The target is an addiction module toxin of the HicA family, the toxic partner in a bacterial toxin–antitoxin pair. The site considered here is a patch of its surface where helices, strands and loops come together, and the binder is an antibody Fv of 227 residues.

Target sequence: MEKVLLRLGFQVVRQKGSHVFYRHPDGRTTTLPNQPGRDLARPLTREILREIDLTPEQFQKELK

Starting Fv: VH: QVQLVQSGAEVKKPGASVKVSCKAFGYTLTYPFIHWVRQAPGQGLEWVGWILPYNGTTRYAQKFQGRVTMTRDTSISTAYMELSRLRSDDTAVYYCARLPNRGGQGLDSWGQGTMVTVSS VL: DIQMTQSPSSVSASVGDRVTIACQASQYINNYLNWYQQRPGKAPQLLIYAASNLQSGVPSRFSGSGSGTDFTLTINSLQPEDFATYYCQQDGSRRWTFGGGTKLEIK

Here is the predicted structure of the unmutated complex.
Amino acid sequence: MEKVLLRLGFQVVRQKGSHVFYRHPDGRTTTLPNQPGRDLARPLTREILREIDLTPEQFQKELK
Amino acid sequence: QVQLVQSGAEVKKPGASVKVSCKAFGYTLTYPFIHWVRQAPGQGLEWVGWILPYNGTTRYAQKFQGRVTMTRDTSISTAYMELSRLRSDDTAVYYCARLPNRGGQGLDSWGQGTMVTVSS
Amino acid sequence: DIQMTQSPSSVSASVGDRVTIACQASQYINNYLNWYQQRPGKAPQLLIYAASNLQSGVPSRFSGSGSGTDFTLTINSLQPEDFATYYCQQDGSRRWTFGGGTKLEIK
Repeated sequence: MEKVLLRLGFQVVRQKGSHVFYRHPDGRTTTLPNQPGRDLARPLTREILREIDLTPEQFQKELK
Repeated sequence: QVQLVQSGAEVKKPGASVKVSCKAFGYTLTYPFIHWVRQAPGQGLEWVGWILPYNGTTRYAQKFQGRVTMTRDTSISTAYMELSRLRSDDTAVYYCARLPNRGGQGLDSWGQGTMVTVSS
Repeated sequence: DIQMTQSPSSVSASVGDRVTIACQASQYINNYLNWYQQRPGKAPQLLIYAASNLQSGVPSRFSGSGSGTDFTLTINSLQPEDFATYYCQQDGSRRWTFGGGTKLEIK
């Protein structure tokens, strides 16, 4: 997920405890768990994609 | 260590175009945005727009939409801003500035500026 | 677009004074407000990001406060090198805007 956020122009703006806060210069924001090596649960992945206005198909293209 | 070096001053006539370059040193021109900001003589700062060098995505201030084009060539670590149909009120210093993708917010490194003079 | 209003447009002060500069946004911008210093003939330099975070290398006499629409830059114990113009800038919307600037003159 973080690689996709960085490729789309999201920036790490702060880390607070177990979470990393990302923000795009256009005002979009999202938060990822600070848990390296652990996959995101499906509900959390859907919520993040909704917050960044990315479809699942677009997400799969950025994963390549 | 981060340094942005801009192209030299330009004198243009109304109706012409100008292309200003911004070469990045000390980091990889990929994920940090390049913003362009201008300042007319004796005036304040005015945001022109940004480019994301990774994929060339741009956003421009409304007043420049249709006249400005921002591009980049990552192979030579250089961003560009081109302004067309110049008029006398486009006379300004044009700055490029870096928005980091980690460790902070705001424009943390600025080029030296490029004076563009538009006169008949 | 979000309008940024700075006040005052200029201020004269003496070395050692405390100076306060105000910035007001036309819409709610959370803490997405940056401050820049521009010395005569130089490019701007970042002082404060996210309303209150001091940029690395900036003296501790500079501080920022506020959220929402009302923001303040404070300079404690003014030094001769602080003679400059100060700009606020919002990054809380799709298009960035700067305040009109505040020119600080040393008496």

Numbering runs sequentially along each chain and follows no antibody scheme. Binder residues are marked VH or VL. On the target, the site comprises R7, L8 and E62 in helices, Q11, V13, R23, H24 and G27 in strands, and G9, P25 and D26 in loops. Each mutant is built on the baseline, meaning the best design so far, and compared with it. All structures and effects described here are computed predictions, untested by experiment.

The first mutant, VL G92D in CDR-L3, is predicted to bind more weakly than the starting Fv. The mutation adds a negative charge and takes away some of glycine's backbone freedom. Neither design can be placed reliably on the target, so there are no contacts to explain the loss, and the starting Fv remains the baseline.

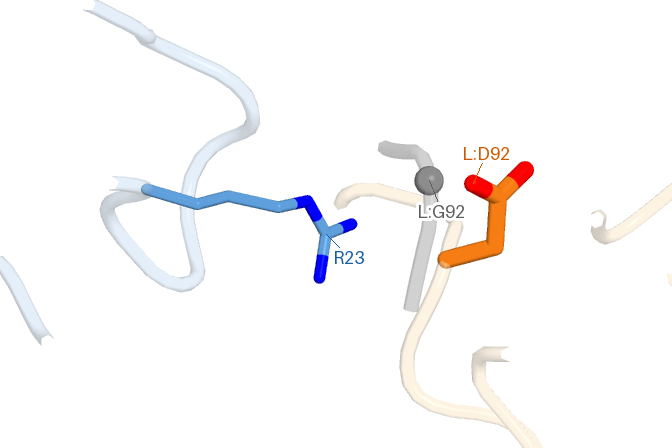
VL G92D is shown with target R23, with the old side chain in gray, the new one in orange and the target residue in blue. In every panel, a dashed line is a polar contact in that particular model; the text follows the consensus of the predictions, so the two can differ.

With VH Q105F + VL Y32F, in CDR-H3 and CDR-L1, predicted affinity is higher. The Fv now adopts a well-defined position on the target. VH F105 lies against target Q11, V13, R23 and P25, while VL F32 rests on target R23 and T29. A phenyl ring plausibly suits this surface because valine, proline and the carbon stems of glutamine and arginine all offer nonpolar contact. The two mutations arrive together, so neither can be given the credit alone. Both enter the baseline.

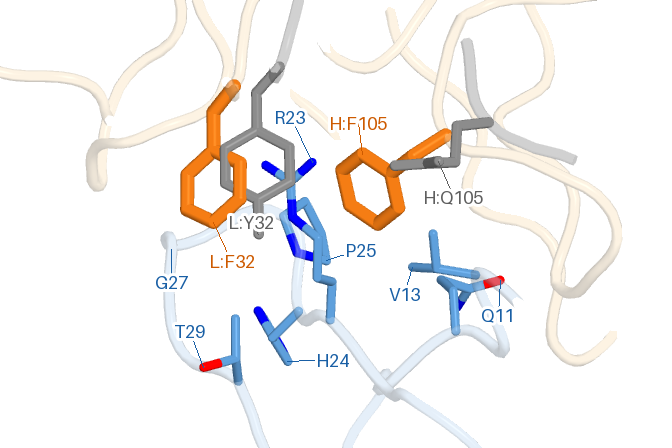
VH Q105F + VL Y32F is shown with target Q11, V13, R23, H24, P25, G27 and T29.

VH Y54E, in CDR-H2, lowers predicted affinity. In the baseline, the tyrosine both packs against target R7 and forms a hydrogen bond to it. Glutamate might seem a natural partner for arginine, but the mutant has no dependable binding geometry and so gives no evidence of a salt bridge. The ring's broad surface may be worth more here than an opposite charge. The tyrosine stays.

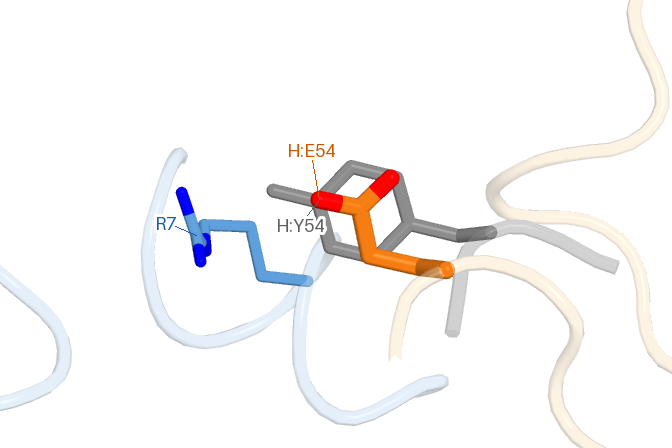
VH Y54E is shown beside target R7.

The CDR-H3 mutant VH G103V is also predicted to bind more weakly. The glycine makes a backbone-to-backbone hydrogen bond with target V12, and with valine in its place the position of the Fv becomes uncertain. A branched side chain could crowd such a close approach or disfavor the loop shape that allows it. The baseline keeps the glycine.

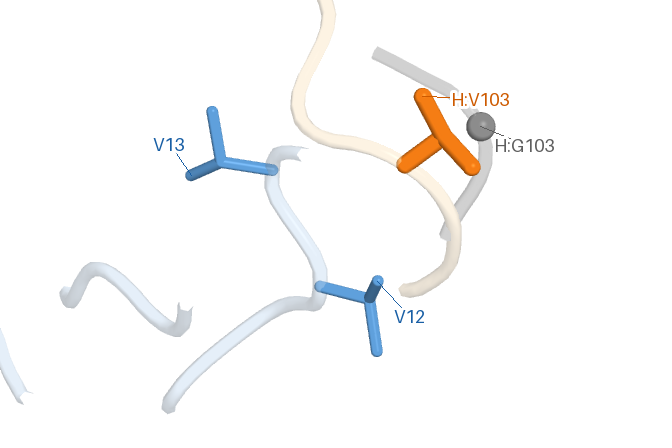
VH G103V is shown with target V12 and V13.

For VL G92A, in CDR-L3, predicted affinity is essentially unchanged. Glycine and alanine both only graze target R23 and G27, so the added methyl group seems to be accommodated without contributing. This suggests that the earlier loss with aspartate owes more to charge or size than to the removal of glycine, although that mutant has a different background. The alanine is not adopted.

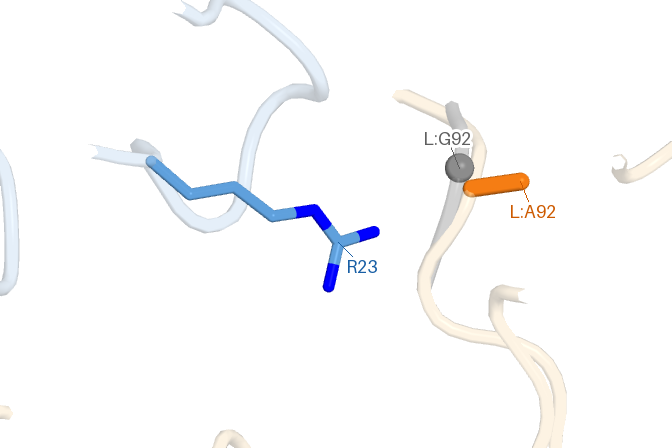
VL G92A is shown beside target R23.

Changing two CDR-H3 residues, VH N101F + VH F105Y, gives lower predicted affinity. In the baseline, the backbone of VH N101 forms hydrogen bonds with target Q11 and the backbone of target V12, and VH F105 covers target Q11, V13, R23 and P25. The mutant's contacts cannot be assigned with confidence. A bulky ring at VH 101 might displace the loop, or the new hydroxyl at VH 105 might fit poorly, but the pair does not separate these possibilities. Neither mutation is kept.

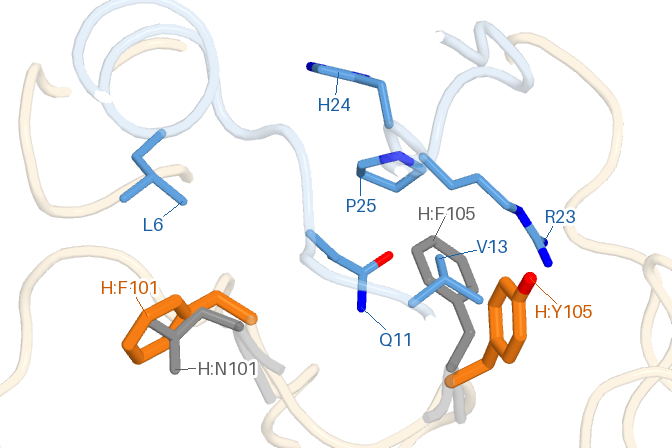
VH N101F + VH F105Y is shown with target L6, Q11, V13, R23, H24 and P25.

In CDR-H1, VH F33N weakens predicted binding. The phenylalanine sits against target G9, Q11 and P25, whereas the asparagine mutant finds no convincing placement. Glycine and proline present surfaces that a flat ring can cover well, and a small polar amide is probably a poor substitute. The baseline is unchanged.

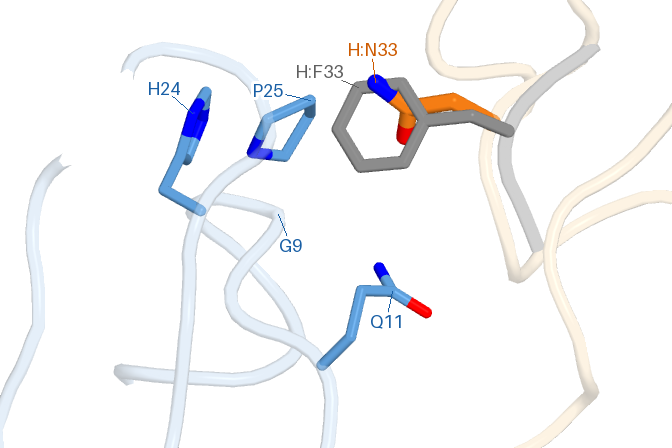
VH F33N, laid onto the baseline's pose, is shown with target G9, Q11, H24 and P25.

The mutant VH L52V, in CDR-H2, is predicted to bind far more weakly. Leucine contacts target G9, and after the change the complex is no longer well defined. Valine is still hydrophobic, but it is shorter and branches closer to the backbone, so reach and shape appear to matter here. The one baseline contact does not fully explain so large a loss. Leucine is retained.

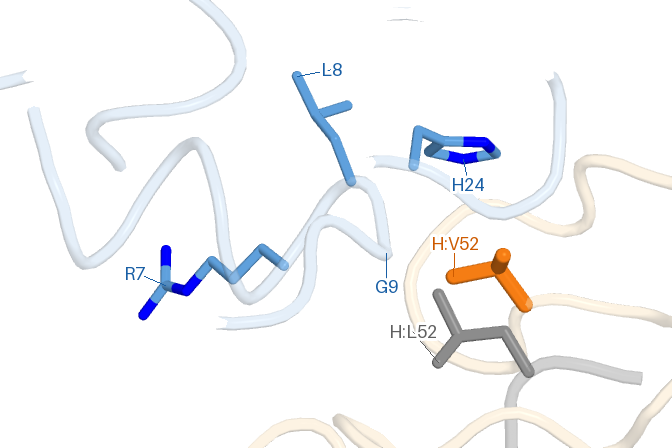
VH L52V is shown with target R7, L8, G9 and H24.

Predicted affinity is lower for VH Y54E + VH N55L, in the same loop. VH Y54 provides packing and a hydrogen bond to target R7, which VH N55 only brushes, and the mutant's orientation is unresolved. Since VH Y54E is unfavorable alone, the result shows only that the neighboring leucine does not rescue it. Both mutations are set aside.

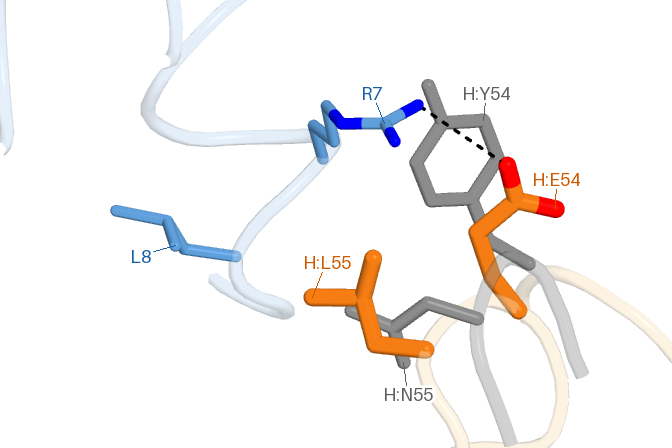
VH Y54E + VH N55L is shown with target R7 and L8.

With VL D91T, in CDR-L3, the Fv is predicted to bind far more tightly. The aspartate has both a salt bridge and a backbone hydrogen bond to target R23, and threonine keeps only the backbone bond. The interface also shifts elsewhere: VH Y54 gains a hydrogen bond to target E62, and VH R59 gains a salt bridge with target D26. In exchange, VH Y31 leaves target L6, VH L52 leaves target G9, and VH N101 loses its backbone bond to target V12. One reading is that the compact, neutral threonine lets the whole Fv settle into a better fit, which outweighs the local salt bridge. VL D91T joins the baseline.

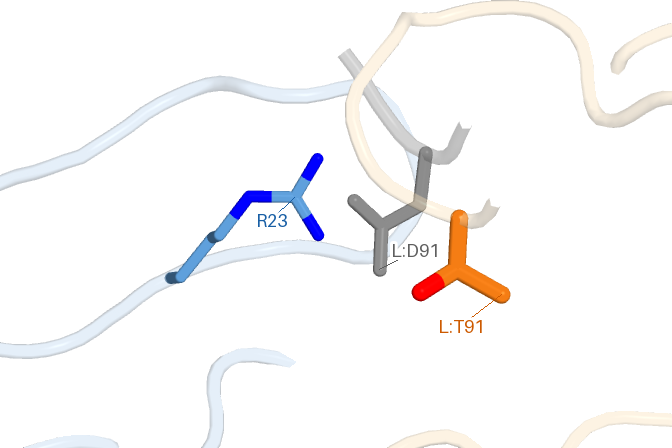
VL D91T is shown beside target R23.

VH F105G, in CDR-H3, makes predicted affinity far lower. The ring by now spans target Q11, V13, R23, H24 and P25, and without it the Fv has no reliable seat on the target. Glycine removes that packing surface and may also loosen the loop. This single mutation supports VH F105 as an anchor, though it does not apportion the earlier gain between VH Q105F and VL Y32F. Phenylalanine stays.

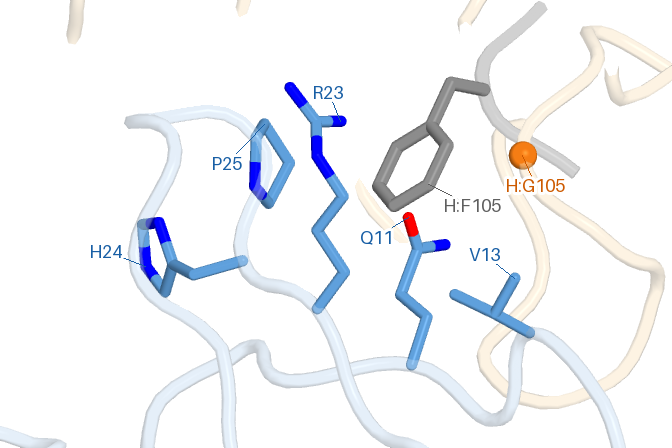
VH F105G is shown with target Q11, V13, R23, H24 and P25.

Elsewhere in CDR-H3, VH N101L is predicted to bind much more weakly. In the current baseline the asparagine makes only glancing contact with target Q11, and leucine touches target L6 and Q11 just as lightly. These contacts do not account for the drop. Asparagine may help maintain the shape of the loop, which would also fit the loss in the double mutant containing VH N101F. The mutation is discarded.

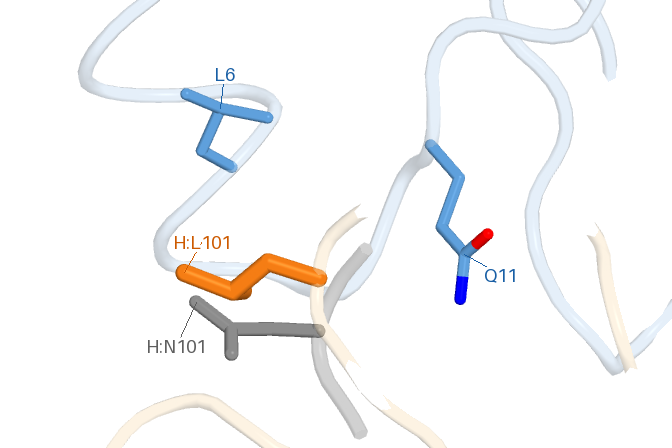
VH N101L is shown with target L6 and Q11.

For the CDR-L3 mutant VL T91Q, predicted affinity is far lower. The backbone hydrogen bond to target R23 survives, but VH F105 loses its packing against target H24 and P25. Glutamine is neutral like threonine, so the absence of charge is not enough at VL 91. Taken with the aspartate result, this points to threonine's compact, branched shape, which may help position the neighboring CDR-H3. Threonine remains in the baseline.

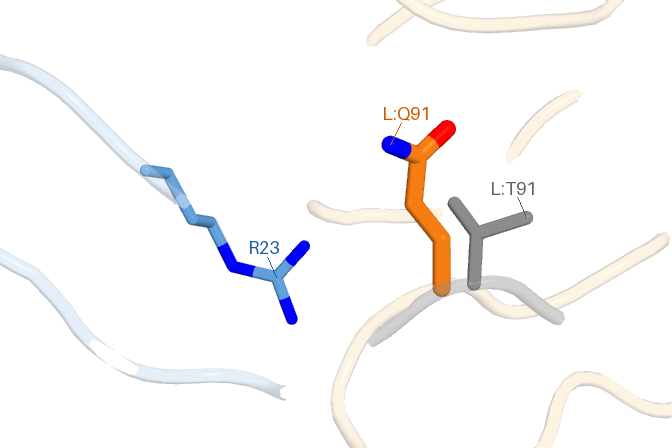
VL T91Q is shown beside target R23.

VH R59Y, in CDR-H2, leads to much weaker predicted binding. Arginine forms a salt bridge with target D26, while tyrosine makes no lasting contact with the target. A long, positively charged side chain seems well matched to this acidic loop residue, and tyrosine has neither the charge nor the flexibility. The arginine is kept.

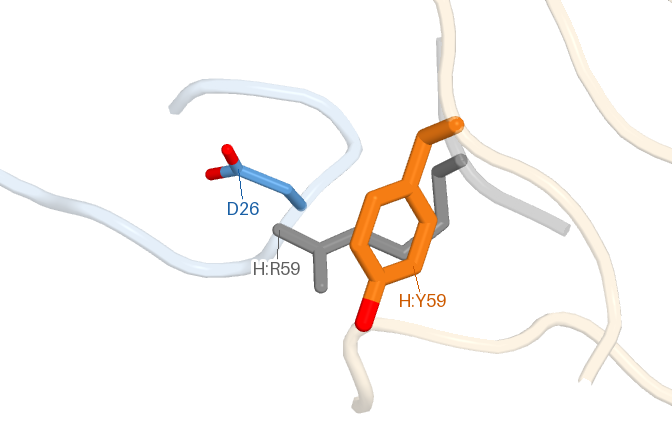
VH R59Y is shown beside target D26.

Predicted affinity also falls sharply with VH L52N, in CDR-H2. Leucine now packs against target L8, and asparagine replaces that contact with a hydrogen bond to the same residue's backbone. The new bond probably fails to repay the lost nonpolar contact and the cost of stripping water from an amide. Together with VH L52V, this suggests that the position needs both leucine's reach and its hydrophobicity, and the baseline retains it.

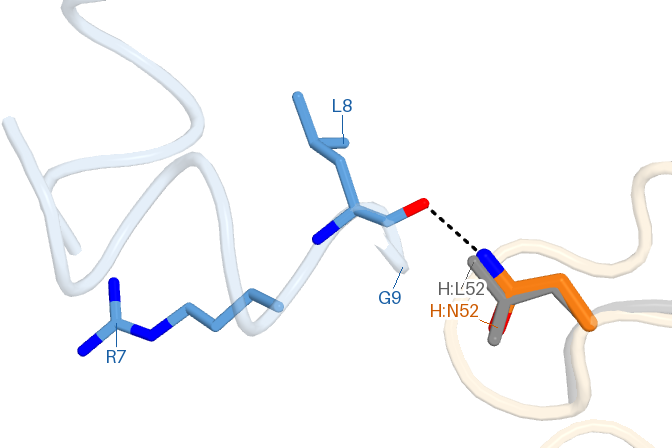
VH L52N is shown with target R7, L8 and G9.

The mutant VL S93G, in CDR-L3, is predicted to bind more tightly. Serine only skims target R23, P25 and D26, and glycine does the same while also brushing target G27. On the other chain, VH W50 gains packing against target D26. Since the direct contacts remain light, the benefit is probably indirect, with the smaller, more flexible residue letting the target's loop sit closer to the Fv. The mutation is carried forward.

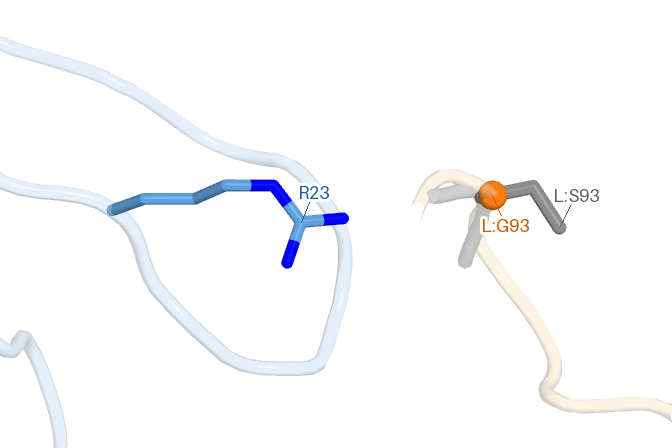
VL S93G is shown beside target R23.

The best design overall is VH Q105F + VL Y32F + VL D91T + VL S93G. Its predicted affinity is far higher than that of the starting Fv, and its interface is modelled with moderate confidence.

Final Fv: VH: QVQLVQSGAEVKKPGASVKVSCKAFGYTLTYPFIHWVRQAPGQGLEWVGWILPYNGTTRYAQKFQGRVTMTRDTSISTAYMELSRLRSDDTAVYYCARLPNRGGFGLDSWGQGTMVTVSS VL: DIQMTQSPSSVSASVGDRVTIACQASQYINNFLNWYQQRPGKAPQLLIYAASNLQSGVPSRFSGSGSGTDFTLTINSLQPEDFATYYCQQTGGRRWTFGGGTKLEIK

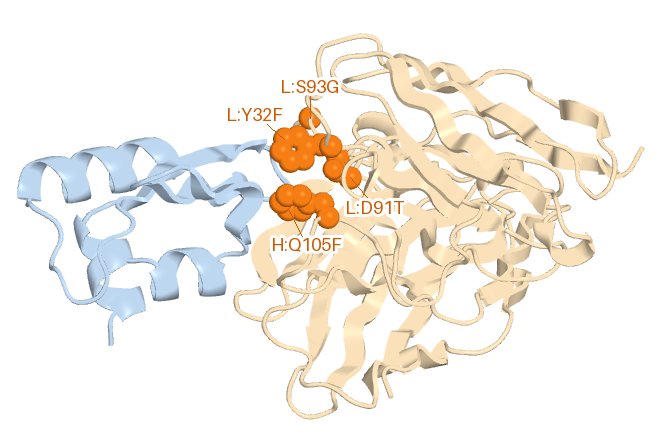
The whole final complex is shown with the target in pale blue, the binder in pale orange and the side chains that differ from the start as orange spheres.

The predictions favor a binder that covers target Q11, V13, R23, H24 and P25 with aromatic side chains. VH F105 is central, with VH F33 on target G9, H24 and P25, and VL F32 on target V13 and R23. VH W50, VH L99 and VL W96 also surround target P25, although no mutant probes them. In CDR-H2, the preferred residues are leucine at VH 52 against target L8, tyrosine at VH 54 against target R7 and E62, and arginine at VH 59 opposite target D26.

Much of the modelled hydrogen bonding comes from the binder's backbone, with VH P100 and VH G104 reaching target Q11, and VL T91 and VL G92 reaching target R23. These loops do best with compact residues: threonine at VL 91, glycine or alanine at VL 92, glycine at VL 93 and VH 103, and asparagine at VH 101. The predictions argue against stripping away the aromatic rings, shortening VH L52 or making it polar, and adding hydrophobic bulk at VH 101 or VH 103. They also discourage choosing an acidic residue simply because a target arginine is nearby, since neutral residues fare better at VH 54, VL 91 and VL 92.